Biochemist: The target is a DUF721 domain-containing protein: MPADGPRPLGEVLKEVIDELGVQEEVDEARVVETWASLAGEKINSVTESAWMKGSTLYVKITSAAWRQELHMNRRKWRDRLNGALEAELVDEIVFR

The starting nanobody, numbered sequentially, is: EVQLVESGGGLVQAGGSLRLSCVASGIEIDLTVLAWYRQPPGNERDWVATIGRYIIDYADSVKGRFTVSRDNAKNTLYLQMNSLEPEDTATYYCWDVFLGIWGQGTLVTVSS

In silico complex, binder last:
């Protein structure tokens, strides 16, 4: 963890994080964790996996009926997710 | 601006029936997934039933006794509760799965 240097700590840390691509991984983890928190027990019980690729959140759903319900409402979910993240990190959610 | 308002709760004798209503405003109920939850006195909220366009599901404890339904023209979700038992005593809540919004609840008391 690059936490040393005479410059302000935040400036140095941001530079190293951006250089190593860790910022993207941190943001992606936040998105996946926040999705799971918002989706709740029922949707999580039919979720096999969730991951980011670019600005798209992919969620693999094991139930065809839930997949259709979620697909029909994917924009509401995206907006709710970005609201909870307090950032526009997700452009699209794809339910597979 | 989205609101869910439950009604129809009350006191009923064991073996009786009661129908709860949840009137939605600010959304169309046929474009979302709605659920009933209940919170027995001194306990956590328990899932009761879920209904969407493609989904209808019930908790094992109420299966065969409770029926969830929708009236899209009235934008209202219903829970028909038959063969009520004292263990069904709880505050019943309507919940929108996609918006994460709860109603304020309606109390059902089932007496012996």
């Amino acid at each position: 963890m690059p936490a040393d240097g005479p410059r302000p700590l935040g400036e140095v840390l941001k530079e190293v994080i951006d250089e190593l691509g860790v910022q993207e991984e941190v943001d992606e983890a936040r998105v996946v964790e926040t999705w799971a928190s918002l989706a709740g027990e029922k949707i999580n019980s039919v979720t096999e996996s969730a991951w980011m690729k670019g600005s798209t959140l992919y969620v693999k759903i094991t139930s065809a009926a839930w997949r259709q319900e979620l697909h029909m409402n994917r924009r509401k979910w995206r907006d709710r997710l970005n609201g909870a993240l307090e950032a526009e990190l997700v452009d699209e959610i794809v339910f597979r | 601006e989205v609101q869910l308002v439950e009604s129809g709760g009350g006191l009923v004798q064991a073996g009786g029936s009661l129908r709860l209503s949840c009137v939605a405003s600010g959304i169309e109920i046929d474009l979302t997934v709605l659920a009933w939850y209940r919170q027995p006195p001194g306990n956590e909220r328990d899932w009761v039933a879920t209904i969407g366009r493609y989904i209808i599901d019930y908790a094992d404890s109420v299966k065969g006794r409770f029926t969830v339904s929708r009236d899209n023209a009235k934008n209202t979700l219903y829970l028909q509760m038959n063969s009520l038992e004292p263990e069904d005593t709880a505050t019943y809540y309507c919940w929108d799965v996609f918006l994460g919004i709860w109603g304020q609840g309606t109390l059902v008391t089932v007496s012996s």

Structural biologist: All structures and binding outcomes here are computed predictions, not measurements.

Biochemist: Binder Val33 in CDR1 rests on target Trp66 and Glu69, and Tyr54 in CDR2 on target Ala65, Gln68, Glu69 and Met72. Does mutating Val33 to Leu and Tyr54 to Phe outperform the start?

Structural biologist: Yes, in predicted binding, so this becomes the parent sequence. Leu33 keeps only Glu69, Phe54 loses Ala65, and binder Asp57 gains a hydrogen bond to Trp66. The hydroxyl seems dispensable, but neither mutation can be credited alone.

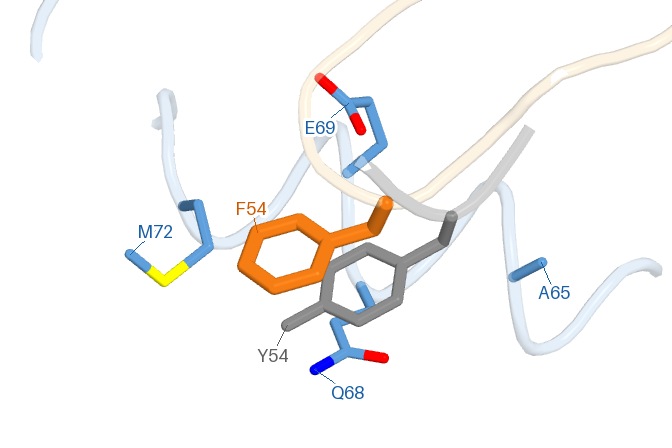
Tyr54 to Phe beside Ala65, Gln68, Glu69 and Met72, with the old side chain gray, the new orange and target residues blue. Throughout, dashed lines are the polar contacts of just the one model drawn; the description keeps to bonds found in a majority of the models.

Biochemist: Leu31's backbone hydrogen-bonds to target Lys76, while Ile55 contacts target Ala65, Trp66 and Glu69. Where does a variant with Leu31 to Gln and Ile55 to Phe stand?

Structural biologist: Behind the parent sequence, as modelled. Gln31 keeps its bond, but Phe55 loses Ala65, and neighboring Phe54 loses Gln68 and Glu69. The added ring may crowd CDR2.

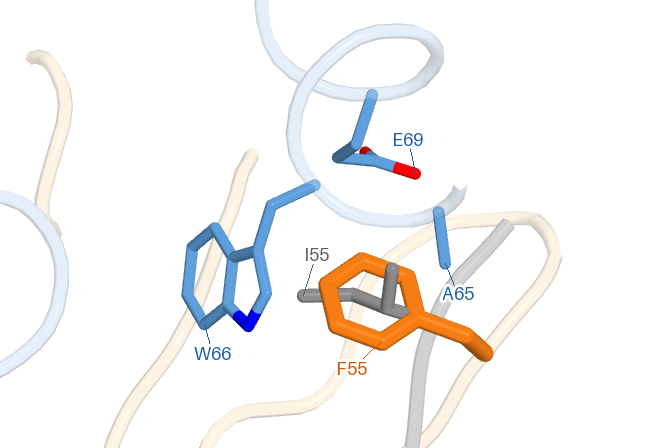
Ile55 to Phe near target Ala65, Trp66 and Glu69.

Biochemist: Asp30 in CDR1 makes no lasting target contact. How would Asp30 to Glu fare?

Structural biologist: Likely on par, so the parent sequence stays. Binder Phe98 loses its backbone bond to target Arg80, but Glu30 still finds no partner, probably making its extra length irrelevant.

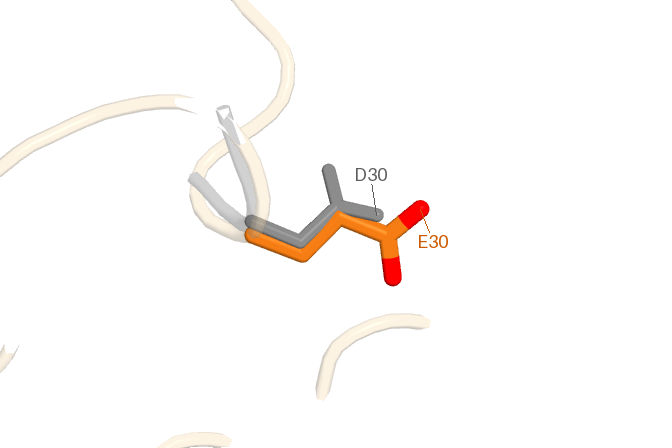
Asp30 to Glu, with no target residue close enough to draw.

Biochemist: Phe98 in CDR3 lies against target Asn73 and Trp77, its backbone bonded to Arg80. Does Phe98 to Leu outperform the parent sequence?

Structural biologist: Yes, it is predicted to, and it carries forward. The contacts are unchanged, so I can only infer that a smaller hydrophobic side chain fits more comfortably.

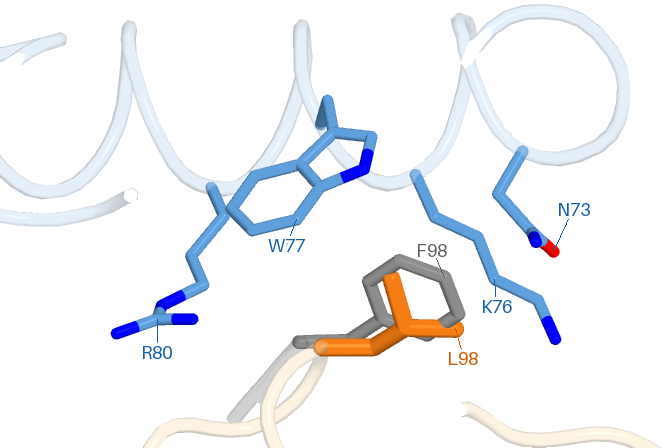
Phe98 to Leu among target Asn73, Lys76, Trp77 and Arg80.

Biochemist: Asp57 forms a salt bridge with target Lys42 and bonds to Trp66; Trp95 grazes target Leu38, Ala39 and Gly40. Where do Asp57 to Tyr and Trp95 to Ala leave us?

Structural biologist: Far behind in the prediction, with no reliable binding arrangement. Losing the charge pair could be responsible, as could removing a tryptophan that may support CDR3.

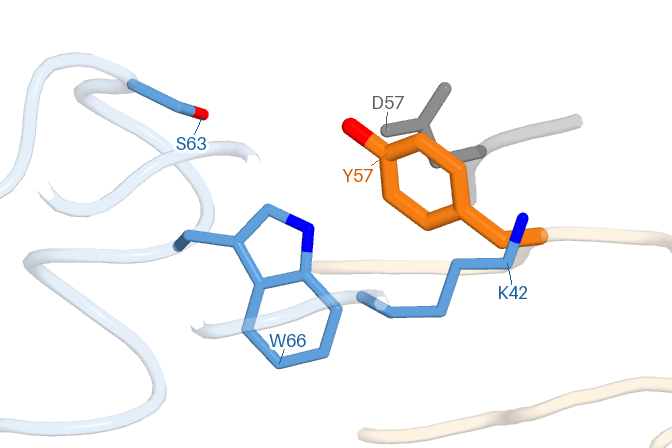
Asp57 to Tyr near target Lys42, Ser63 and Trp66.

Biochemist: Phe54 covers target Gln68, Glu69 and Met72, and Leu98 meets Asn73 and Trp77. How would reverting both, Phe54 to Tyr and Leu98 to Phe, fare?

Structural biologist: Likely worse. Both positions keep their contacts, though binder Arg53 loses Met72. This fits the earlier preference for Leu98, leaving the hydroxyl's role unresolved.

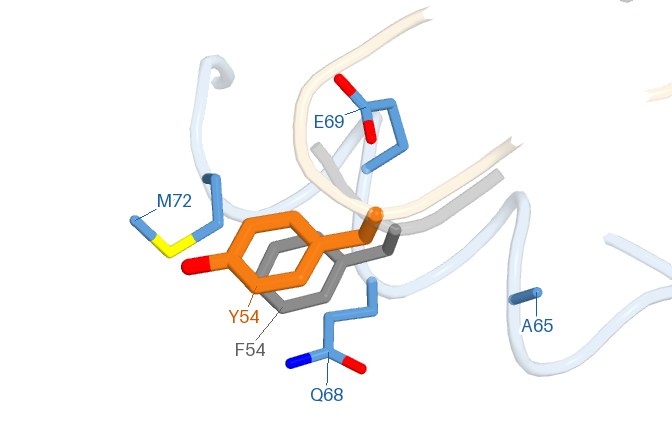
Phe54 to Tyr beside target Ala65, Gln68, Glu69 and Met72.

Biochemist: Thr50 in CDR2 touches target Trp66, and Phe54 also bonds to Glu69 through its backbone. Does Thr50 to Pro with Phe54 to Arg beat the parent sequence?

Structural biologist: No, it is predicted to do far worse, and its placement is uncertain. Proline may distort the strand, or arginine may replace the ring poorly despite the nearby acid.

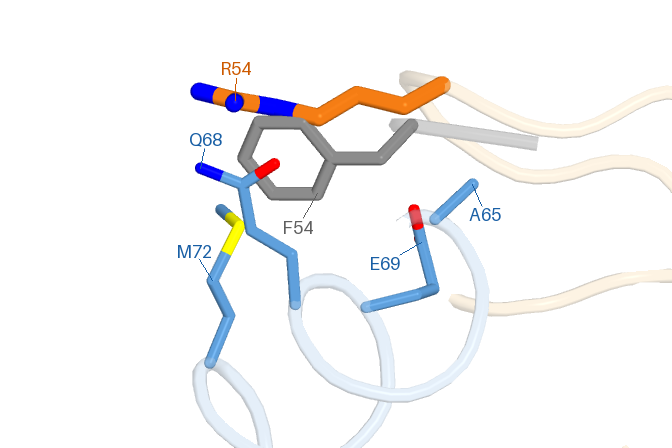
Phe54 to Arg near target Ala65, Gln68, Glu69 and Met72.

Biochemist: Leu33 contacts target Glu69, and Leu98 sits against Asn73 and Trp77. Where does the variant with Leu33 to Ile and Leu98 to Arg rank?

Structural biologist: Far behind, computationally, without a trustworthy pose. Arginine brings positive charge near target Lys76 and Arg80, a plausible penalty, though Ile33 may contribute.

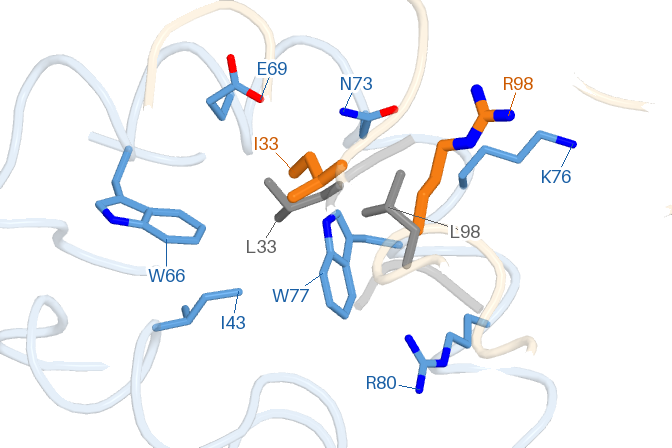
Leu98 to Arg and Leu33 to Ile, with target residues including Trp66, Glu69, Lys76, Trp77 and Arg80.

Biochemist: Arg53 touches target Met72 and bonds to Glu69 by its backbone; Ile55 lies on Ala65, Trp66 and Glu69. How would Arg53 to Asn with Ile55 to Arg fare?

Structural biologist: Likely far worse. Asn53 keeps the bond but loses Met72, and Arg55 loses Glu69 instead of pairing with it. Lost packing at either position may explain this.

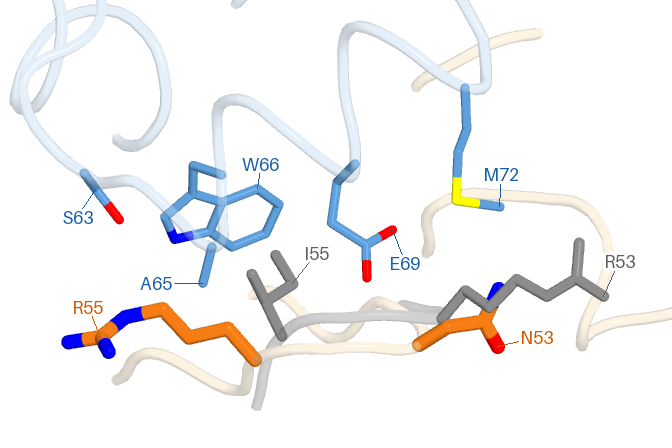
Ile55 to Arg and Arg53 to Asn near target Ala65, Trp66, Glu69 and Met72.

Biochemist: Gly100 in CDR3 just brushes target Arg80. Does Gly100 to Glu outperform the parent sequence?

Structural biologist: No, it underperforms in the prediction, even though Glu100 forms a salt bridge with Arg80. Exposed charge pairs often gain little over solvation, and the loop may need glycine's flexibility.

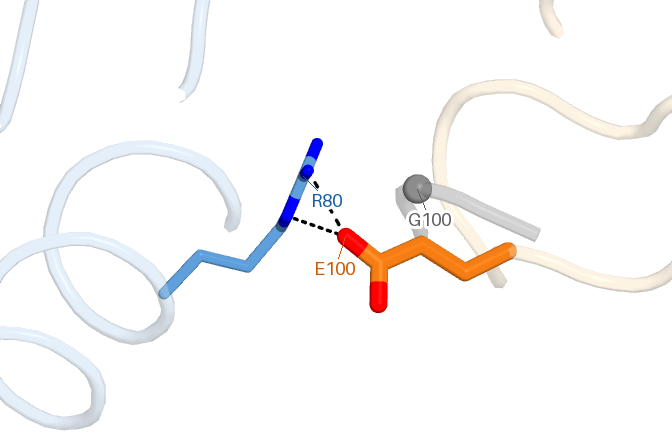
Gly100 to Glu beside target Arg80.

Biochemist: Val97 in CDR3 touches target Trp77, with a backbone bond to Arg80. Where does Val97 to Ile stand?

Structural biologist: Behind, as computed. Isoleucine keeps the same contacts, so they don't explain the drop.

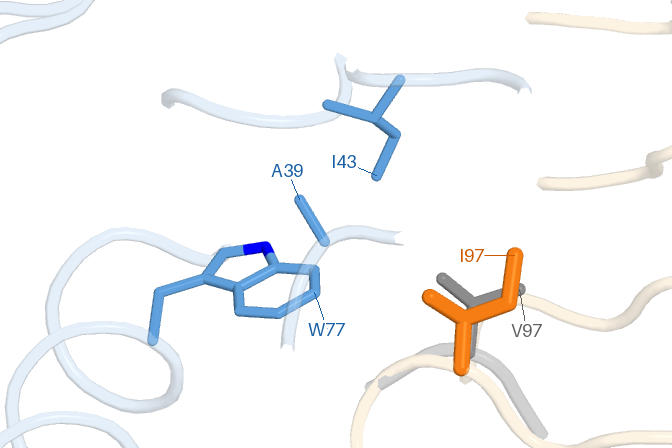
Val97 to Ile near target Ala39, Ile43 and Trp77.

Biochemist: Gly52 in CDR2 hardly reaches target Glu69, while Leu98 rests on Asn73 and Trp77. How would Gly52 to Ala with Leu98 to Glu fare?

Structural biologist: Likely far worse, with no dependable pose. Glutamate may be too polar against Trp77, or position 52 may lack room for a side chain.

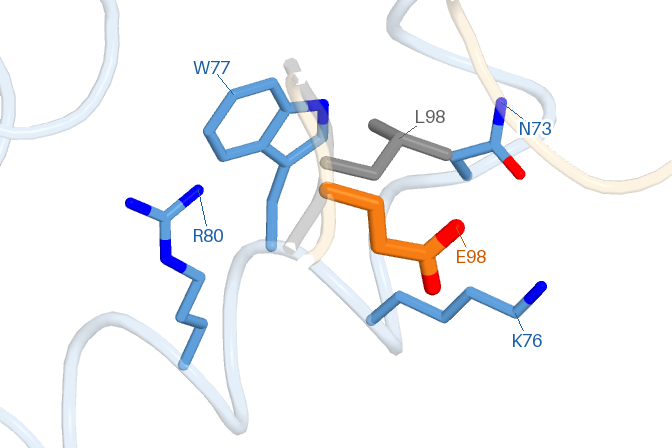
Leu98 to Glu, overlaid on the parent sequence's pose, near target Asn73, Lys76, Trp77 and Arg80.

Biochemist: Back at Val97, beside target Trp77 and Arg80, does Val97 to Phe outperform the parent sequence?

Structural biologist: No, they are predicted to perform alike, so valine stays. The ring additionally reaches target Ile43 and Trp66, suggesting room here, though filling it brings no clear gain.

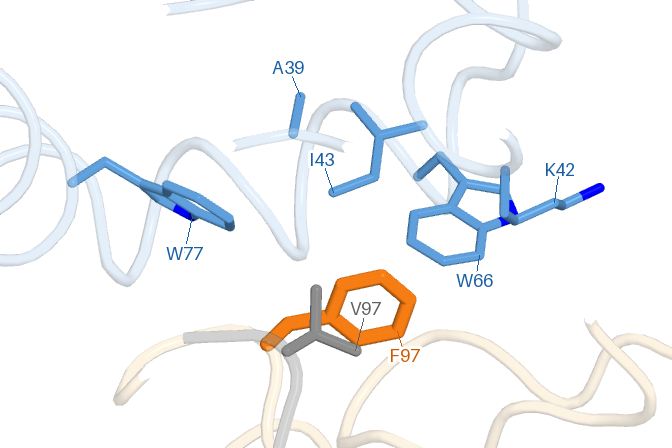
Val97 to Phe among target Ala39, Lys42, Ile43, Trp66 and Trp77.

Biochemist: Ile55 nestles against target Ala65, Trp66 and Glu69. Where does Ile55 to Leu stand?

Structural biologist: Level in the prediction, and it isn't kept. Leucine holds the same neighbors and adds a backbone bond to Glu69; similar size and hydrophobicity probably make the two interchangeable.

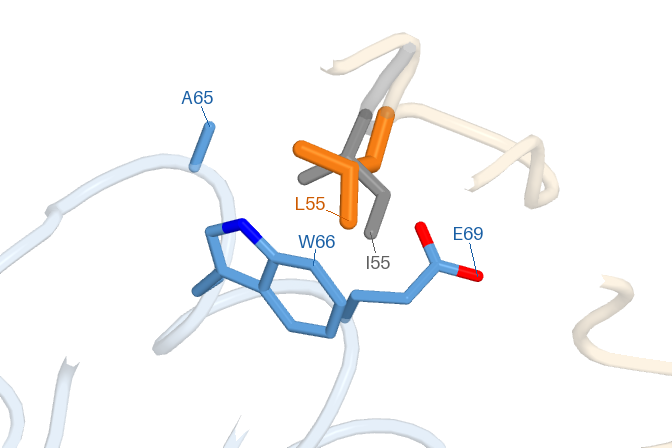
Ile55 to Leu beside target Ala65, Trp66 and Glu69.

Biochemist: With Gly52 at the edge of target Glu69 and Leu98 on Asn73 and Trp77, how would Gly52 to His and Leu98 to Lys fare?

Structural biologist: Likely far worse, with no convincing placement. Histidine could crowd CDR2, and lysine could be repelled by target Lys76 and Arg80; the effects can't be separated.

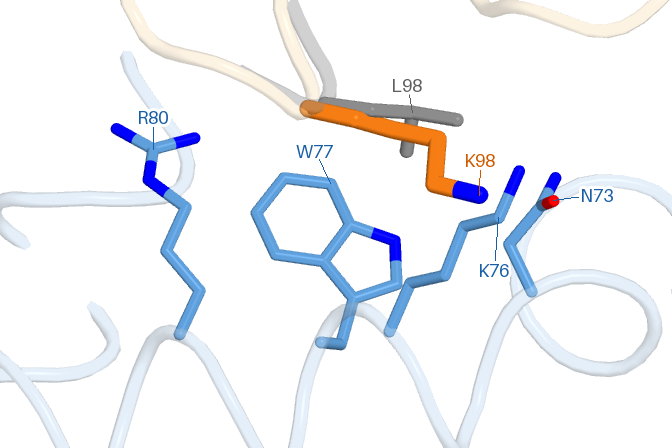
Leu98 to Lys, overlaid on the parent sequence's pose, near target Asn73, Lys76, Trp77 and Arg80.

Biochemist: Ile55 contacts target Ala65, Trp66 and Glu69, and Val97 contacts Trp77. Does Ile55 to Val with Val97 to Phe outperform the parent sequence?

Structural biologist: Yes, in predicted binding, and both carry forward. Val55 keeps its neighbors and gains a backbone bond to Glu69, Phe97 spans target Lys42, Ile43, Trp66 and Trp77, and binder Leu33 regains Trp66. Since Phe97 alone made little difference, valine seems to matter, perhaps by letting the ring settle.

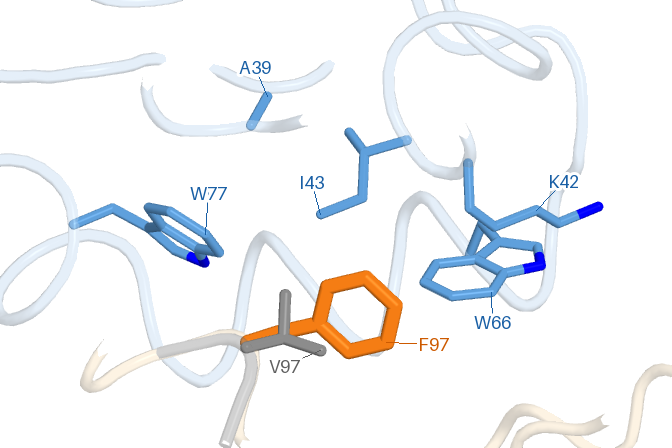
Val97 to Phe among target Ala39, Lys42, Ile43, Trp66 and Trp77.

Biochemist: Phe97 now bridges those target residues, and Gly100 skims Arg80. Where do Phe97 to Ile and Gly100 to Asp stand?

Structural biologist: Behind, as modelled. Asp100 pairs with Arg80, but Ile97 loses Lys42, Ile43 and Trp66, and Val55 loses its Glu69 bond. Either mutation may cost something, since similar single changes did.

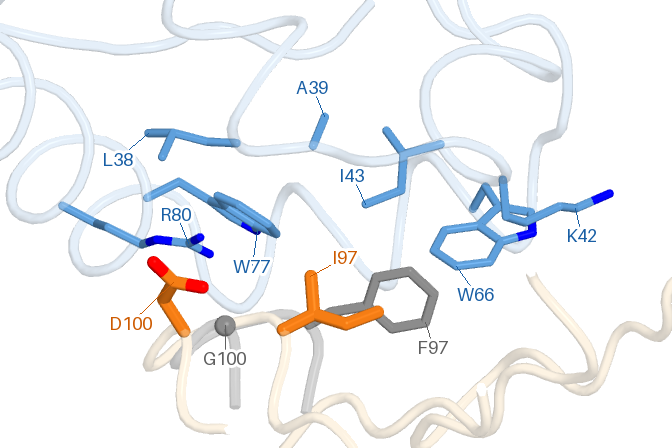
Phe97 to Ile and Gly100 to Asp, with target residues including Lys42, Ile43, Trp66, Trp77 and Arg80.

Biochemist: Which design comes out best overall?

Structural biologist: The one carrying Leu33, Phe54, Val55, Phe97 and Leu98. It is predicted to bind far better than the start, with moderate confidence in the interface: EVQLVESGGGLVQAGGSLRLSCVASGIEIDLTLLAWYRQPPGNERDWVATIGRFVIDYADSVKGRFTVSRDNAKNTLYLQMNSLEPEDTATYYCWDFLLGIWGQGTLVTVSS

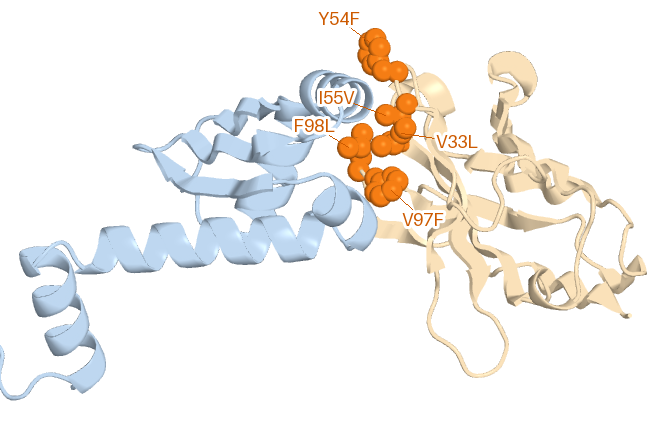
The final complex, target pale blue and binder pale orange, with side chains that differ from the start as orange spheres.

Biochemist: What does this target want from a binder?

Structural biologist: The predictions favor well-fitted hydrophobic side chains against its helices. In CDR2, that means an aromatic at 54 over target Gln68, Glu69 and Met72, and a compact aliphatic at 55 by Ala65 and Trp66. In CDR3, they favor leucine at 98 against target Asn73 and Trp77, and phenylalanine at 97, when paired with Val55, reaching Ile43 and Trp66. The best design also has Leu33 on target Trp66 and Glu69, backbone bonds to Glu69 and Arg80, and Asp57 paired with target Lys42.

They discourage isoleucine at 97 and an acid at 100, even one that forms a salt bridge. Charges at 54, 55 or 98, a ring at 55 and replacements for Gly52 also look unfavorable, though each appears only alongside another mutation.